# Designing a minibinder for PTGES3L

The target is isoform 2 of putative protein PTGES3L, or possibly one domain of it.

Target sequence: MERQPARTLWYDRPKYVFMEFCVEDSTDVSVLIEDHRVVFSCRNGDGVELYNEIEFYAKVNSKDSQDKRSGRSITCFVRKWKEKVAWPRLTKEDIKPVWLSVDFDNWRDWEGDDEVELAQVEHYAEMHTSHSTHEEIRRL

Starting minibinder: NDEEEDENIEAMKKRLAYFLDLLEDPELSGRNRRLLRRIIVRLKARIRRMERRRAARRRRAQQ

Structure prediction before any mutation:
């Protein structure tokens, strides 16, 4: 079976790594977050199977991680095991898959990592409402 | 904690190397290339500040 990877965006914060699988109108969505990898699969709006397996740069806390689905994408909020250490890349191996890109629009420097920035990241990661989406999270 | 800061400085240096390599990607949009350059400038400055703080602490500890 020739499954294609979904286009994926990522960025990190002191406590979390954020990932977005850019698939509109997905069905059969499966997201498995483990301590060292994530496995994503779905069907897109045209019925094409999409599949990604990503080994993380470093260990995460899978039990404190979650995913959210919207009509435009699936977003993962992945809790870092070791906080405040910047991930140089998303992946364990030093690779640059064509489907994986840095989410420059959401990128922020940690040097401004005051309590306000940490609180904002933790708040977004704790989204508790069913209508909260990645696009509804405001950057200040 | 010196060990934690050393680890963080090394992680930031690895991130810098990764981003410098990304600048060579011909598929990067002009907008994202500009953003990446700004990120790299700020990252270099942060690494220098962290190293200066570490050096200053080590000098005081030797007195």
């Amino acid at each position: 079976m020739e499954r294609q990877p979904a286009r994926t965006l990522w960025y990190d914060r002191p406590k979390y790594v954020f990932m977005e699988f850019c698939v509109e109108d997905s069905t059969d969505v499966s997201v498995l977050i483990e301590d060292h990898r994530v496995v994503f699969s779905c069907r897109n709006g045209d019925g094409v199977e999409l599949y990604n397996e990503i080994e993380f740069y470093a260990k995460v806390n899978s039990k404190d991680s979650q995913d959210k689905r919207s009509g435009r994408s699936i977003t993962c909020f992945v809790r870092k095991w070791k906080e405040k250490v910047a991930w140089p890349r998303l992946t364990k191996e030093d690779i640059k898959p064509v489907w994986l890109s840095v989410d420059f629009d959401n990128w922020r420097d940690w040097e401004g990592d005051d309590e306000v920035e940490l609180a904002q990241v933790e708040h977004y990661a704790e989204m508790h409402t069913s209508h909260s989406t990645h696009e509804e999270i405001r950057r200040l | 904690n010196d060990e934690e800061e050393d680890e963080n400085i090394e992680a930031m240096k690895k991130r810098l190397a990764y981003f410098l390599d990304l600048l060579e990607d011909p598929e990067l949009s002009g907008r994202n290339r500009r953003l990446l350059r700004r990120i790299i400038v700020r990252l270099k400055a942060r690494i220098r500040r962290m190293e200066r703080r570490r050096a200053a602490r080590r000098r005081r500890a030797q007195q």

All structures and binding effects described here are computed predictions, not measurements.

## The target's central loop and F104

What does Y18Q do in the binder's first helix? It is predicted to impair binding severely. Y18 lies against the target's R89 and K96, whereas the glutamine variant has no reliable docked position. Glutamine may give up the ring's surface without offering enough in return.

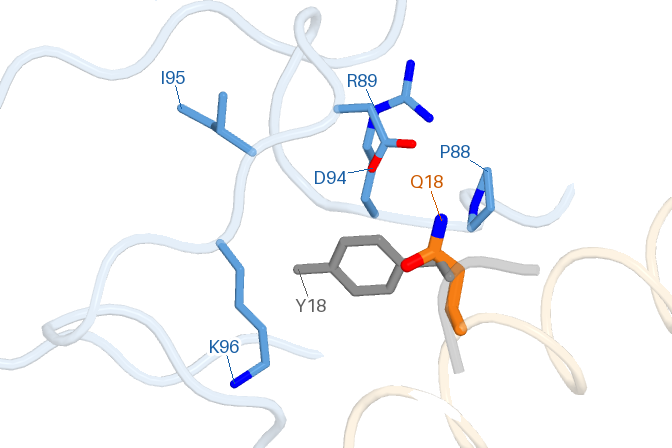
Y18Q near target R89 and K96, with the old side chain gray, the new one orange and target residues blue. Each close-up shows one of several predicted models, with close polar atoms joined by dashes; the discussion ignores those that don't recur across predictions.

How do M12Q and N32F fare together? They come out far behind in the prediction. Originally the binder's M12 touches target A86, and its N32, in the second helix, touches target F104. The double mutant cannot be placed reliably, and neither mutation can be blamed alone.

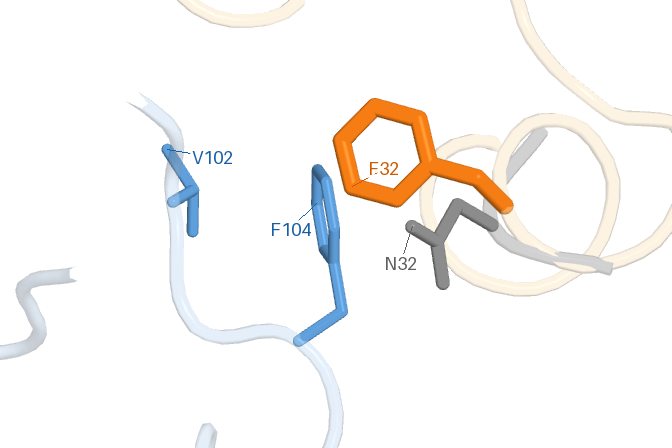
N32F, overlaid on the earlier pose, beside target V102 and F104.

What about R15E with L35N? The pair is predicted to diminish binding sharply, leaving no convincing complex. The binder's R15 forms a salt bridge with target D12, hydrogen-bonds to the W87 backbone and rests against P88 and W107, while L35 only grazes F104 and D105. Reversing the charge beside D12 is a plausible cause, though this trial doesn't isolate it.

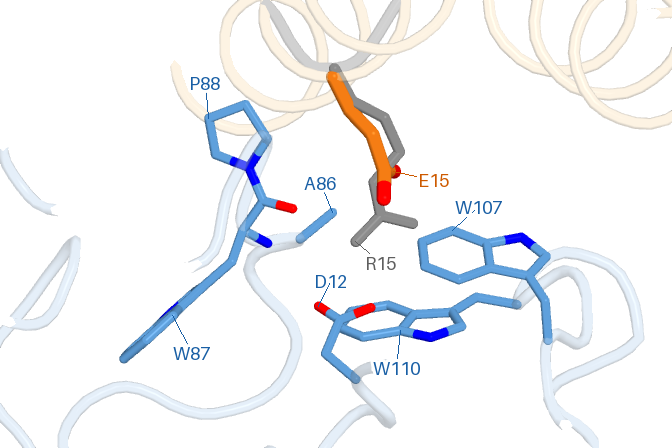
R15E, overlaid on the earlier pose, among target D12, W87, P88 and W107.

How does Y18E compare with the starting design? It is predicted to improve binding and becomes the baseline. Where tyrosine lay against target R89 and K96, glutamate forms salt bridges with them and also touches P88. Since the similarly shaped glutamine fared poorly, the negative charge probably matters, even with the target's D94 close by. Elsewhere, binder D21 loses its hold on K96, and binder R53 pairs with target D113.

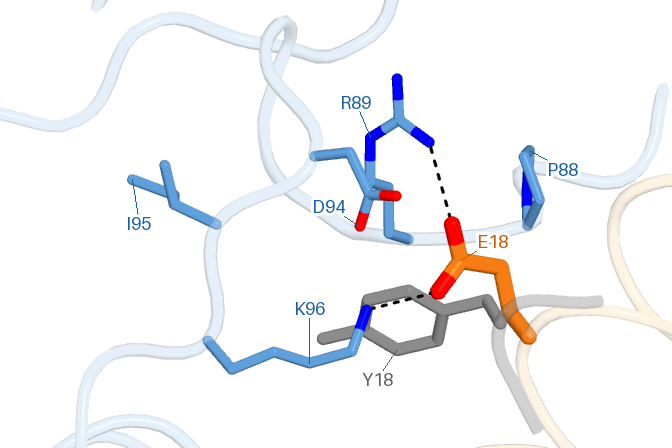
Y18E beside target P88, R89, D94 and K96.

## The second helix and the acidic loop

What happens with I39W? It comes out behind the baseline in the prediction. The binder's isoleucine touches both F104 and W107 on the target, but tryptophan keeps only W107, and the R53 salt bridge to target D113 disappears. A compact side chain seems to fit these aromatic rings better.

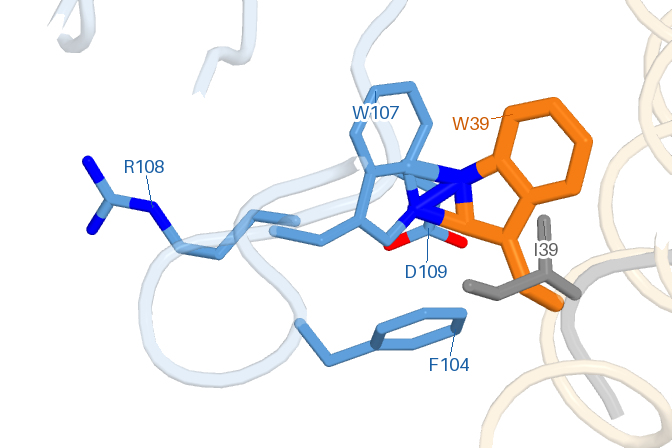
I39W beside target F104 and W107.

What does N32D do? Predicted binding drops steeply. The binder's N32 sits against target F104, and with aspartate no dependable pose emerges. The side chains are nearly the same shape, and the contacts don't explain so large an effect.

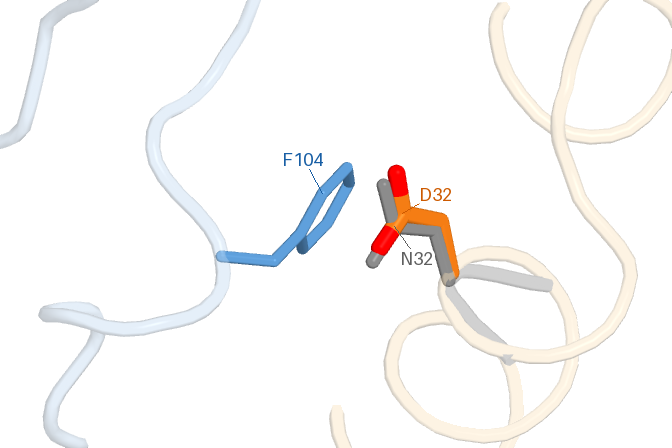
N32D, overlaid on the earlier pose, beside target F104.

And R46S, farther along the helix? It is predicted to impair binding greatly. In the baseline, binder R46 lies along target E111, hydrogen-bonds to its backbone and forms a salt bridge with E115. Serine merely brushes D109 and E111, and binder R15 loses its salt bridge to E111. This acidic loop appears to favor a long, positive side chain.

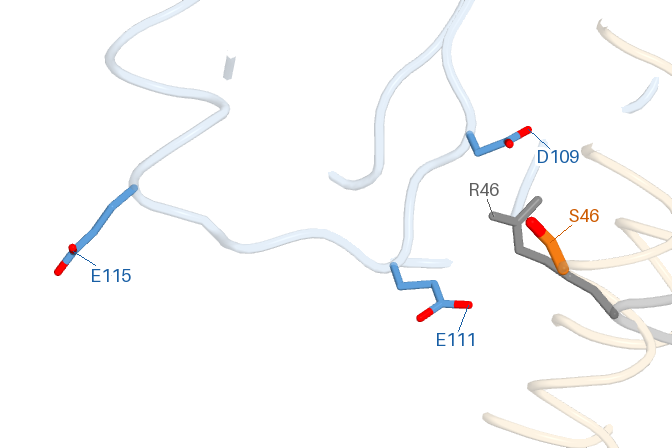
R46S facing target D109, E111 and E115.

What if N32D and R46S are combined? The pair comes out behind in the prediction, though by less than either mutation alone. Binder D32 keeps the contact with target F104, while S46 hardly reaches E111 and lacks the arginine's bonds. The contacts don't account for the milder loss, but the effects evidently don't add up simply.

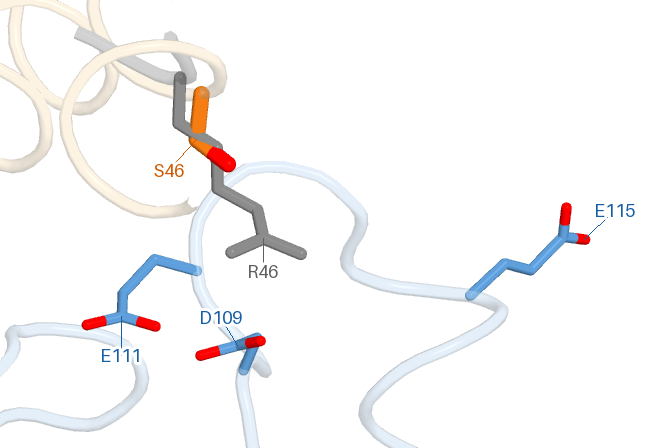
R46S in the double mutant, with target D109, E111 and E115.

## Charged positions on both helices

How do R15K and R49A fare? Together they are predicted to diminish binding drastically, with no trustworthy docking. In the baseline, binder R15 pairs with target D12 and E111 and bonds to the W87 backbone, while binder R49 pairs with target D114. Lysine keeps the charge but lacks arginine's flat, hydrogen-bonding tip, and alanine cannot form a salt bridge. Either could be responsible.

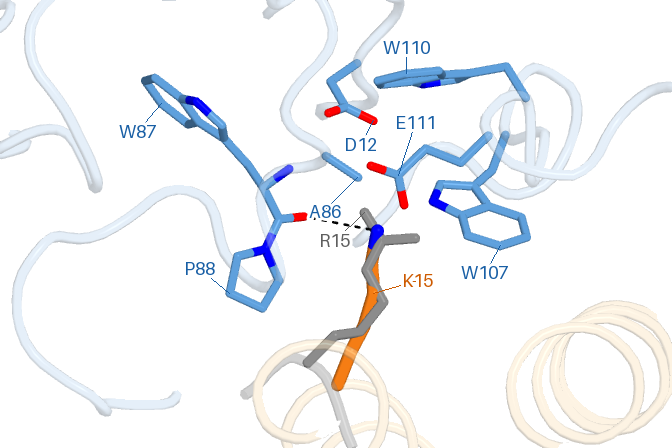
R15K among target D12, W87, W107 and E111.

What comes of E7R with R46N? This variant lands far behind in the prediction, and its placement is uncertain. Binder E7 normally forms a salt bridge with target K82, so arginine would bring like charges together. Asparagine at position 46 would also forfeit the salt bridge to target E115. Their separate costs are unknown.

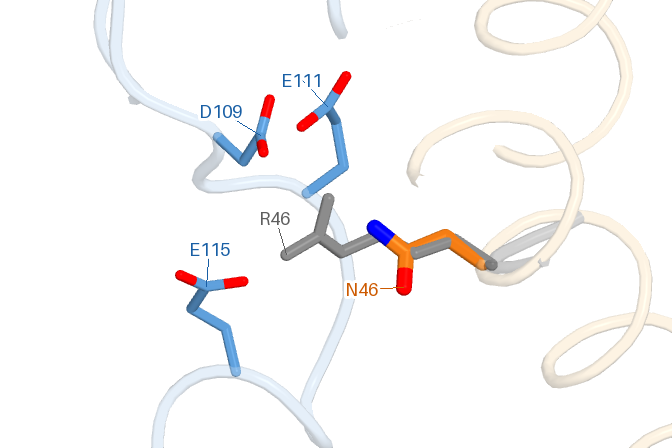
R46N, overlaid on the earlier pose, near target D109, E111 and E115.

And F19I with R46H? The prediction is a large loss of binding, without a credible complex. Binder F19 rests on target W107, so isoleucine would remove an aromatic pairing. Histidine, shorter than R46 and mostly neutral, is probably a poor partner for target E111 and E115. With both changed, F19's own importance stays unresolved.

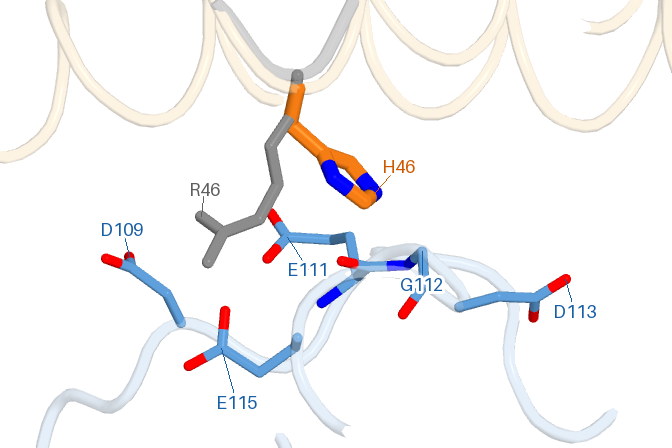
R46H, overlaid on the earlier pose, near target D109, E111 and E115.

## Around F104, W107 and K84

What does N32V do? It is predicted to impair binding heavily. The binder's asparagine touches target F104, but the valine variant settles into no clear pose. Valine's low helix propensity might contribute; in any case, a hydrophobic side chain is not automatically better beside an aromatic ring.

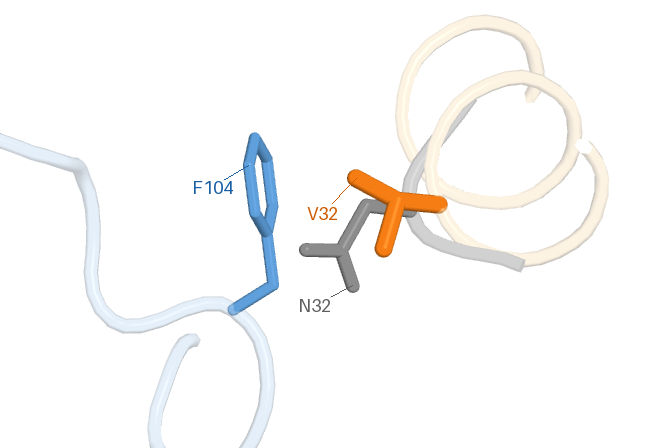
N32V, overlaid on the earlier pose, beside target F104.

How about L43I? It comes out far behind in the prediction. The binder's leucine only skims target E111, whereas isoleucine rests against W107. Binder R46 gains a salt bridge to E111 but loses its bond to that residue's backbone, and the binder's R15 and R42 lose their salt bridges to target E111 and D109, respectively. Moving a branch in the side chain seems to disturb the surrounding polar network.

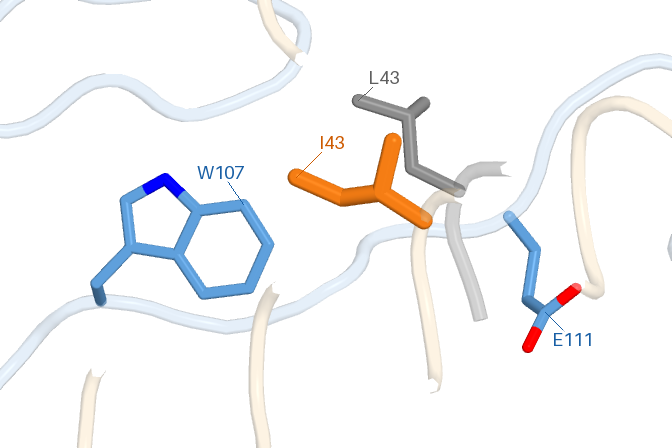
L43I with target W107 and E111.

What happens when N8Q accompanies N32D? The pair is predicted to boost binding, and both mutations enter the baseline. Binder N8 grazes target K84 and V85, Q8 grazes only K84, and position 32 stays against target F104. The pose shifts, bringing binder E7 against target K82 and V85 and binder A11 against A86, while R53 loses its salt bridge to target D113.

Because N32D alone fared so poorly, N8Q makes the difference when D32 is present, perhaps by reseating the first helix. N8Q is untested by itself.

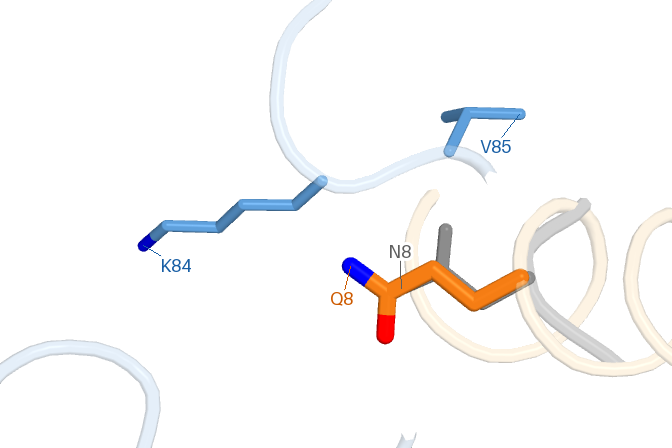
N8Q beside target K84 and V85.

What does L36F do to this baseline? It is predicted to diminish binding severely. Binder L36 sits against target F104, and the phenylalanine variant has no well-defined placement. As at position 39, an aromatic ring may be too bulky.

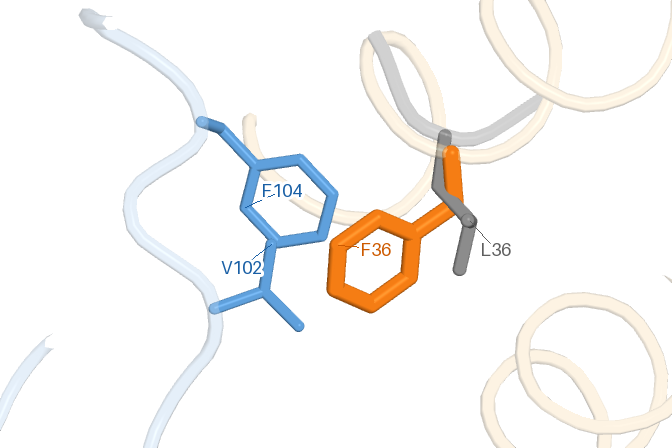
L36F, overlaid on the earlier pose, near target V102 and F104.

## The first helix beside P88 and K82

How does K14Y fare? It falls far behind in the prediction. Binder K14 lies against target P88, but with tyrosine the complex cannot be modelled with confidence. The rigid ring may crowd this loop.

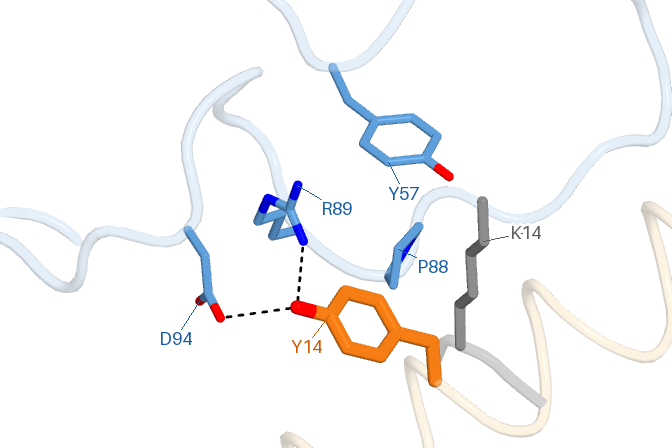
K14Y near target Y57, P88, R89 and D94.

And K14A? Predicted binding is about unchanged, so the baseline keeps its lysine. Alanine still touches target P88, although binder R46 loses its packing against target D109. Lysine's charge and length appear dispensable, which fits the idea that tyrosine's problem is its bulk.

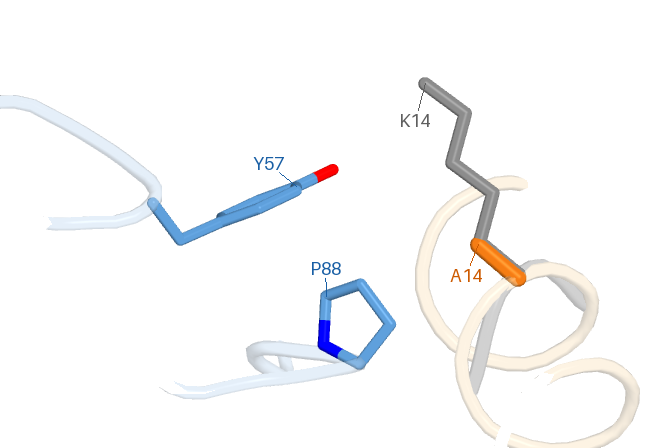
K14A beside target Y57 and P88.

What does E7Q do? It is predicted to impair binding greatly. Binder E7 lies against target K82 and V85 and forms a salt bridge with K82, while glutamine retains only a hydrogen bond to that lysine. As at position 18, the negative charge seems to supply something a neutral amide cannot.

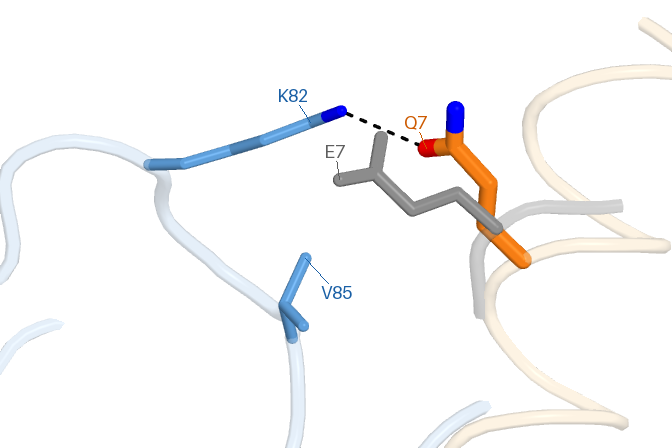
E7Q beside target K82 and V85.

## What this target wants

The best design carries N8Q, Y18E and N32D. It comes out far ahead of the start in the prediction, with a confidently modelled interface.

Final sequence: NDEEEDEQIEAMKKRLAEFLDLLEDPELSGRDRRLLRRIIVRLKARIRRMERRRAARRRRAQQ

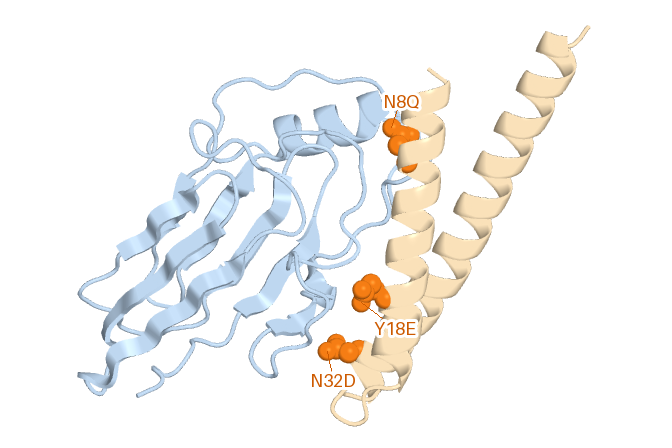
The final complex, with the target pale blue, the binder pale orange and side chains that differ from the start as orange spheres.

On the binder's first helix, the predictions favor glutamate at position 7, facing target K82, and at position 18, facing R89 and K96. Glutamine is a poor substitute at either. Position 14 accepts lysine or alanine against target P88, but not tyrosine. R15 looks central, linking target D12, W87 and E111, and F19 rests on W107, though neither binder residue was mutated alone.

On the second helix, the predictions favor aliphatic L36 against target F104 and I39 against F104 and W107, with larger aromatics best avoided. Leucine is preferred over isoleucine at position 43. The target's acidic loop calls for long, positive side chains: binder R42, R46 and R49 pair with D109 or D113 in the final model, and the direct evidence is strongest for R46.

Binder position 32 depends on context. The predictions disfavor valine there, and favor aspartate only in the company of Q8, so those two mutations are best kept together.